# Side-chain changes at the interface between a nanobody and an SMI1/KNR4 family protein

A protein surface that mixes exposed strand backbone, hydrophobic side chains and charged groups poses a problem of compensation: a binder gains by covering the nonpolar parts, but must replace the water it strips from the polar ones. The site examined here, on a bacterial SMI1/KNR4 family protein, was such a surface, and the binder was a 121-residue nanobody.

Target sequence: MEQLLTKTEMPEWFSYPREFLRIVEQNLLNFDPWIILEGERLRVRFGGLKKRYPNRNIIPFACREDNDDVACWDKNSRHQVIIIHDFASEGYEYVGKFDSFWDWLRTALEATIEYNE

Starting nanobody sequence: QVQLVESGGALVQPGGSLRLSCAASGFTFRIYPMRWYRQAPGKEREWVAYIAYGGGDTSYEDSVKGRFTISRDDARNTVYLQMNSLKPEDTAVYYCAKVLSYIPDDPYASWGQGTQVTVSS

All structures and effects on binding described here were computed by a predictive model, and none was measured in the laboratory. Residues are numbered sequentially along each chain, without an antibody numbering scheme. Each mutant was built on and compared with the working design, the most favorable sequence up to that point.

## CDR1 and the neighboring CDR3 contacts

The P33W mutant was predicted to bind far more weakly than the starting design. In CDR1, P33 had only grazed target V95, and with tryptophan there the complex could not be modelled reliably. The large indole may not have fitted, or the loop may have depended on the rigidity of proline.

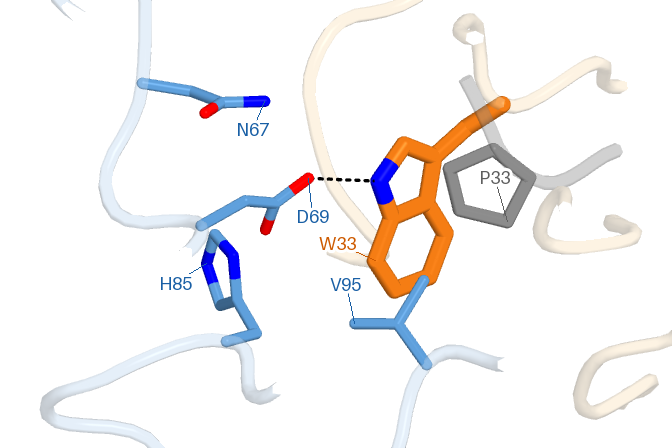
P33W near target N67, D69, H85 and V95, with the old side chain in gray, the new one in orange and target residues in blue. Throughout, dashed lines are the polar contacts of just the one model drawn; a bond that most other predictions lack is treated as absent in the text.

The T28V mutant seemed, in the model, to bind more strongly than the starting design. Threonine had rested against A111 in a target helix, whereas valine also reached target E114 and Y115. Exchanging a hydroxyl for a methyl group preserved the branched shape and probably suited the nonpolar parts of this patch. Elsewhere, binder Y50 gained a hydrogen bond to the backbone of target Y94, and the backbones of binder Y102 and target Y92 paired. T28V entered the working design.

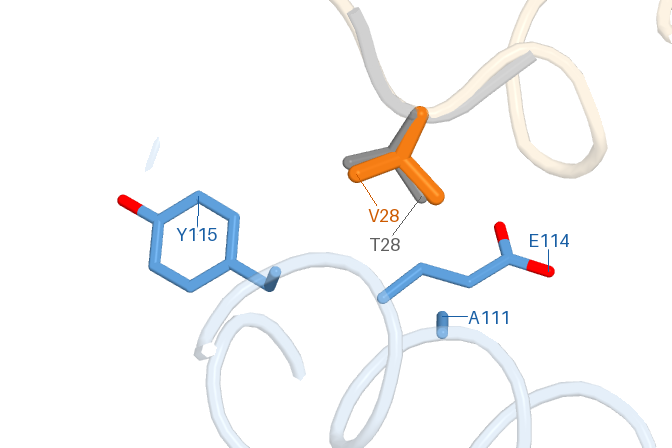
T28V beside target A111, E114 and Y115.

For V28K, the computed verdict was a greatly impaired binder. Lysine formed a salt bridge with target D32 and both touched and hydrogen-bonded to target A111, but gave up valine's contacts with E114 and Y115. In CDR2, A52 and the Y53 backbone lost their contacts with target V95, while the Y50 hydrogen bond moved from target Y94 to V95. The new polar interactions apparently did not repay these losses, and valine was kept.

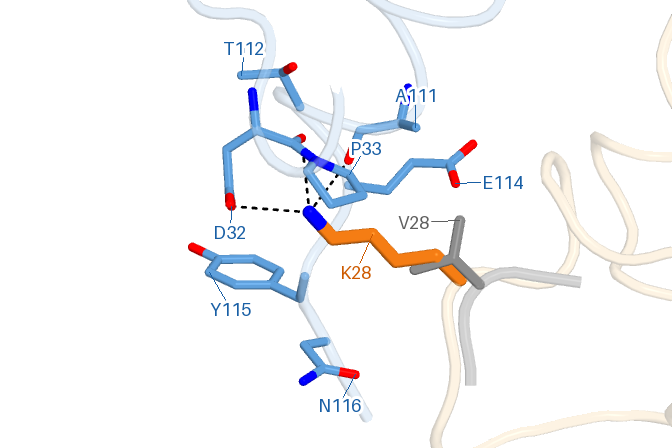
V28K among target D32, A111, E114 and Y115.

Y32L with S101M left the nanobody a much weaker predicted binder. Binder Y32 had hydrogen-bonded to target R64 and D66, and S101 in CDR3 had lain against target H85. The mutant had no dependable binding geometry. Leucine cannot make the tyrosine's side-chain bonds and methionine needs more room than serine, so either change could have been responsible.

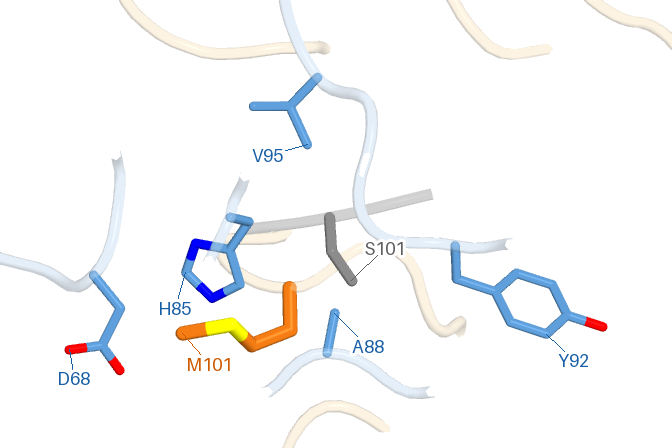
S101M, laid onto the earlier design's pose, near target H85, A88 and Y92.

Together, R30Y and I103Y made the nanobody bind worse in the prediction. Binder R30 had lain along target T107, E110 and E114, forming a salt bridge with E114. Tyrosine stayed on this helix and made hydrogen bonds to E114 and the backbone of E110 and A111. Binder position 103 touched target Y92 before and after. These contacts did not clearly explain the decline, and neither change was tested alone.

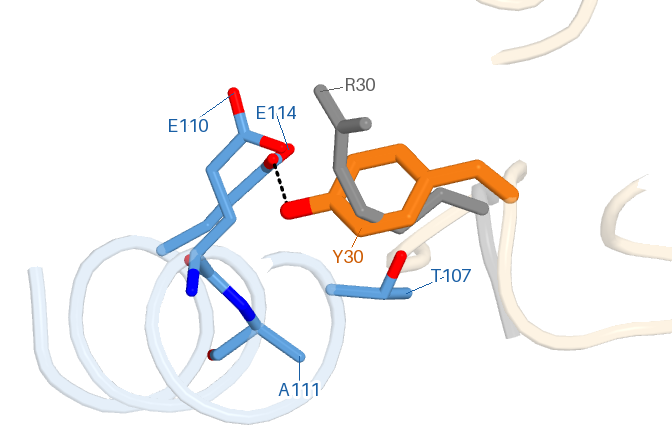
R30Y against target T107, E110, A111 and E114.

P33F with L100N appeared to impair modelled binding severely. In the working design, binder P33 touched target V95, while L100 lay against target H85 and made a backbone hydrogen bond to it. The mutant could not be placed with confidence. This resembled the P33W result and suggested little tolerance for an aromatic ring at position 33, although the polar asparagine may also have contributed.

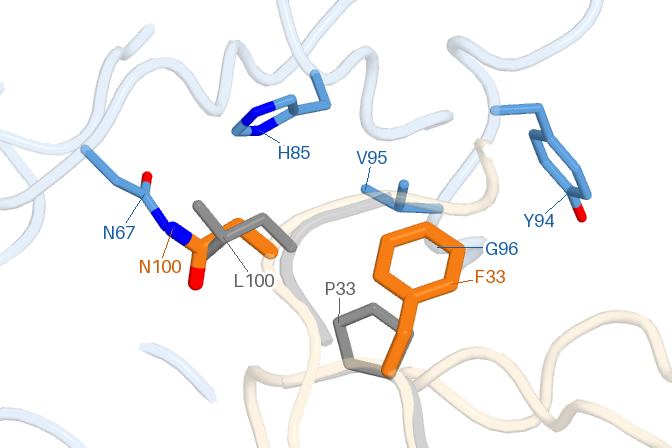
L100N and P33F, laid onto the earlier design's pose, near target N67, H85 and V95.

## CDR2, CDR3 and the target strand

The mutant carrying Y53V and Y102M was predicted to bind more weakly than the working design. Binder Y53 had paired its backbone with target V95 and K97, set its ring against I83, V95 and F98, and hydrogen-bonded to D69. Valine kept the pairing but no longer reached I83 or D69, and binder A52 and G55 lost their contacts with the strand. Binder M102 preserved the interactions with target Y92 and added contact with Y94. The losses pointed toward position 53, without isolating it.

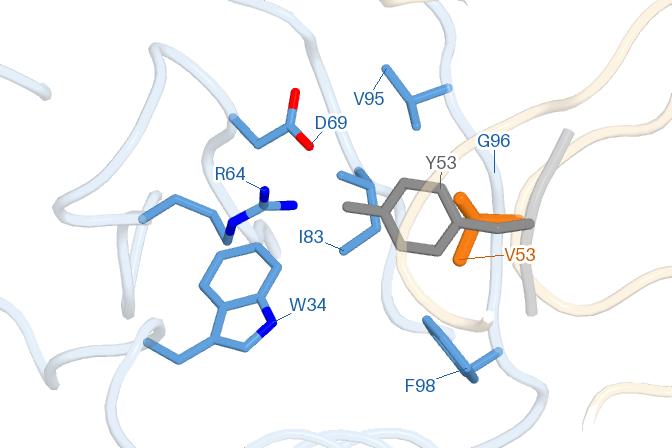
Y53V among target D69, I83, V95 and F98.

According to the model, the D57K mutant bound far less strongly than the working design. Aspartate had formed a salt bridge with target K97 and a hydrogen bond with target Y94. Lysine retained only packing against Y94, and presumably introduced repulsion with K97. Farther away, binder R30 lost its packing against target E114, and Y102 its backbone bond to target Y92.

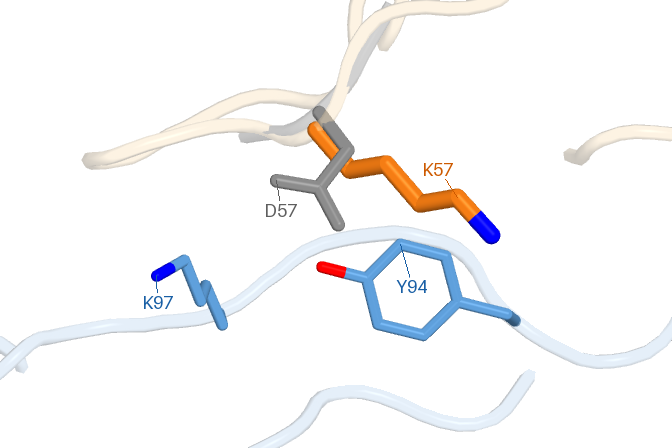
D57K beside target Y94 and K97.

The combination of A52W and Y53W was computed to give a severely impaired binder. Binder A52 had sat against target V95, next to the backbone pairing made by Y53, and no credible complex emerged once both were replaced. Adjacent indoles were probably too bulky for so close an approach to the strand, and the tyrosine hydroxyl was lost as well.

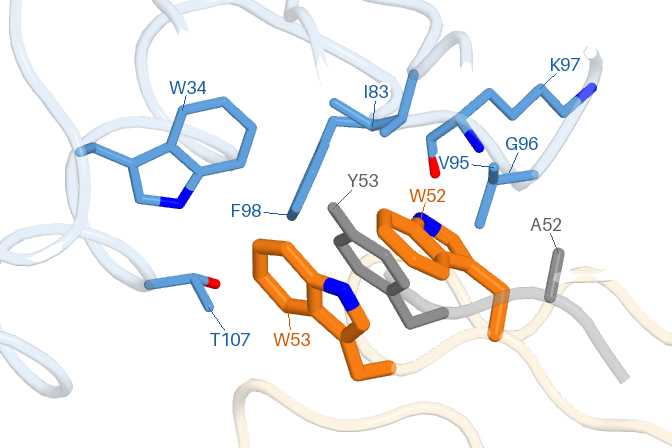
Y53W and A52W near target W34, I83, V95 and F98.

G55I with I103R left the nanobody a stronger predicted binder. Isoleucine preserved the backbone hydrogen bond from position 55 to target K97 and added packing against K97 and F98, which glycine had not offered. Arginine at 103 touched target Y92, as isoleucine had. The added nonpolar contact in CDR2 was a plausible cause, although the changes were not separated. Both joined V28 in the working design.

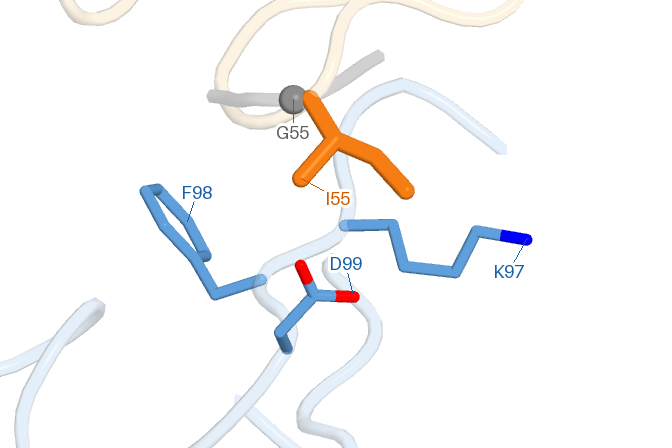
G55I beside target K97, F98 and D99.

G54Y made predicted binding much worse. Glycine had made only marginal contact with target K97 and F98. Tyrosine reached target F98 and D103, but hydrogen bonds were lost from binder Y50, Y53 and Y102 to the backbones of target Y94, K97 and Y92, respectively. Accommodating the ring seemed to disturb the alignment of the wider interface.

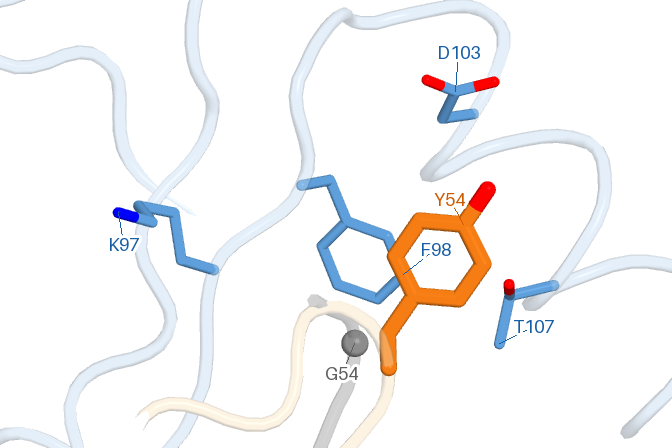
G54Y near target K97, F98, D103 and T107.

Y53D appeared to weaken computed binding sharply. The mutant gave no trustworthy arrangement of the chains, so its contacts could not be read. Aspartate would remove the ring that had covered target I83, V95 and F98, and bring a negative charge toward target D69, the tyrosine's hydrogen-bond partner. Both effects were likely to be unfavorable.

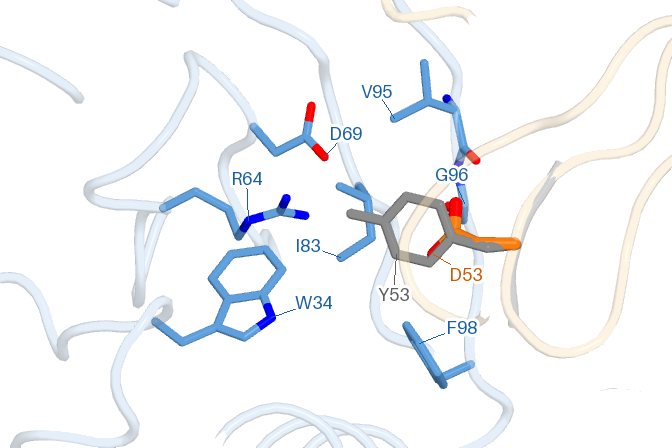
Y53D, laid onto the earlier design's pose, among target D69, I83, V95 and F98.

## CDR1 along the target helix

The R30F mutant and the working design were predicted to bind about equally. Phenylalanine gave up the salt bridge with target E114 but maintained contact with T107, E110 and E114 and added A111. The charge pair therefore seemed dispensable when a ring covered the same stretch of helix. R30 was retained.

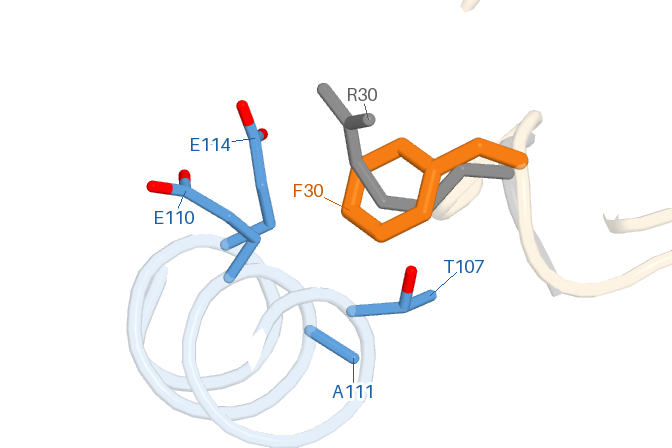
R30F against target T107, E110, A111 and E114.

In the model, the I31L mutant bound about as strongly as the working design. Leucine preserved the backbone hydrogen bond to target R64 and the packing against R64 and A111, and also touched the target's P33. Either aliphatic isomer apparently fitted, and I31 stayed in place.

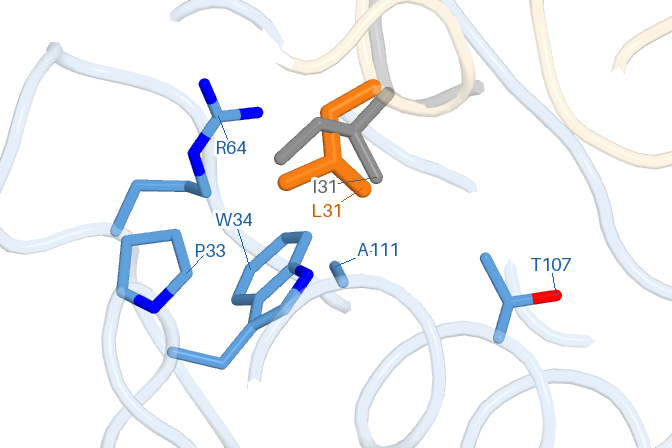
I31L among target P33, W34, R64 and A111.

## The CDR3 and CDR2 backbone contacts

For Y102G, the computed verdict was an improved binder. Glycine kept the backbone hydrogen bond with target Y92 while giving up the tyrosine's packing against it, so the contacts did not explain the gain. One possibility is that glycine let CDR3 adopt its bound shape with less strain. Y102G was carried into the working design.

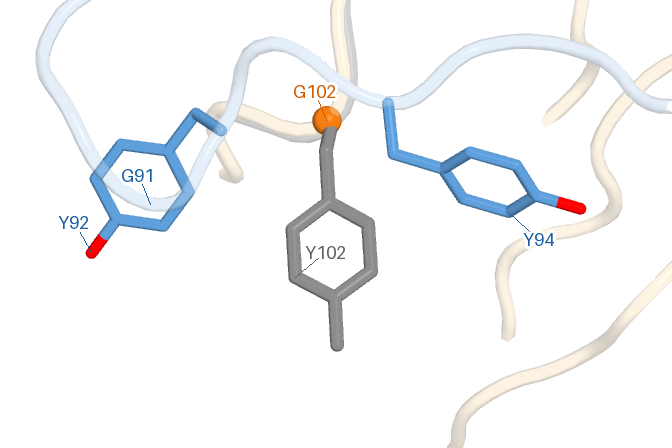
Y102G near target G91, Y92 and Y94.

Y53L with G54L left the nanobody a far weaker binder in the prediction. Binder Y53 had contacted target D69, I83, V95, G96 and F98, with G54 just brushing K97 and F98, and the mutant could not be positioned reliably. Loss of the tyrosine and added bulk at position 54 both echoed earlier unfavorable mutants, but their shares could not be assigned.

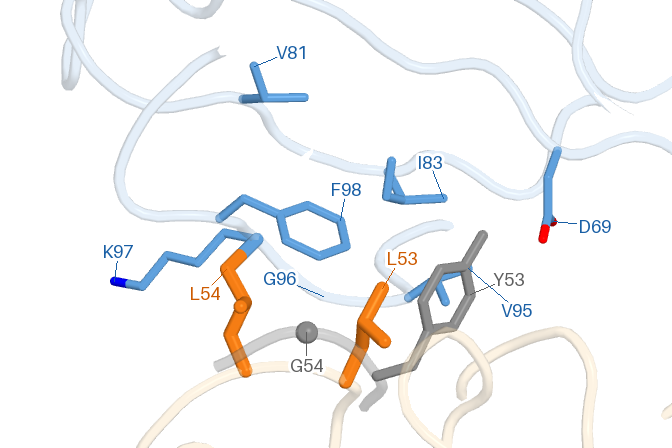
Y53L and G54L near target D69, I83, V95, K97 and F98.

## The whole interface

The best design carried T28V, G55I, Y102G and I103R. It was predicted to bind far better than the starting nanobody, and its interface was modelled with confidence.

Final nanobody sequence: QVQLVESGGALVQPGGSLRLSCAASGFVFRIYPMRWYRQAPGKEREWVAYIAYGIGDTSYEDSVKGRFTISRDDARNTVYLQMNSLKPEDTAVYYCAKVLSGRPDDPYASWGQGTQVTVSS

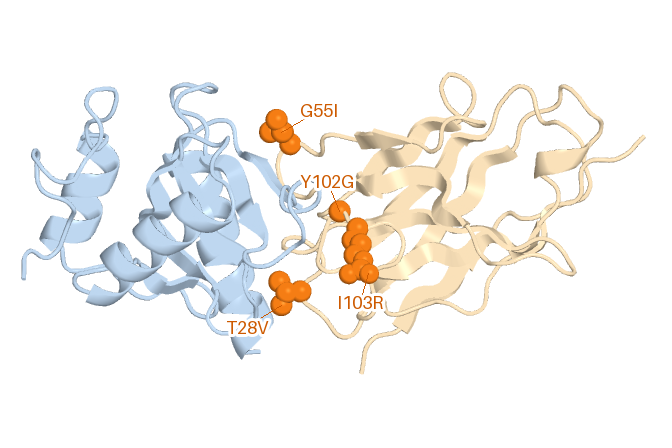
The final complex, with the target in pale blue, the binder in pale orange and side chains that differ from the start as orange spheres.

The predictions favored a CDR2 whose backbone paired with the target strand at V95 and K97. Within that loop they favored tyrosine at 53, which combined hydrophobic coverage with a hydrogen bond to target D69, glycine at 54, and an acidic residue at 57 opposite target K97. Isoleucine at 55 was favored in combination with arginine at 103.

Against the target helix, the preferred binder residues were a compact nonpolar valine at 28, arginine or phenylalanine at 30, and isoleucine or leucine at 31. In CDR3, position 102 appeared to need only its backbone to engage target Y92. Binder Y32, P33, L100 and S101 were best left alone, although the evidence for all but P33 came solely from paired changes.

The predictions argued against lysine at binder positions 28 and 57, aspartate or an aliphatic residue at 53, and large rings at 33, 54 and possibly 52. New side-chain contacts were favored only when the hydrogen bonds to the target strand's backbone survived.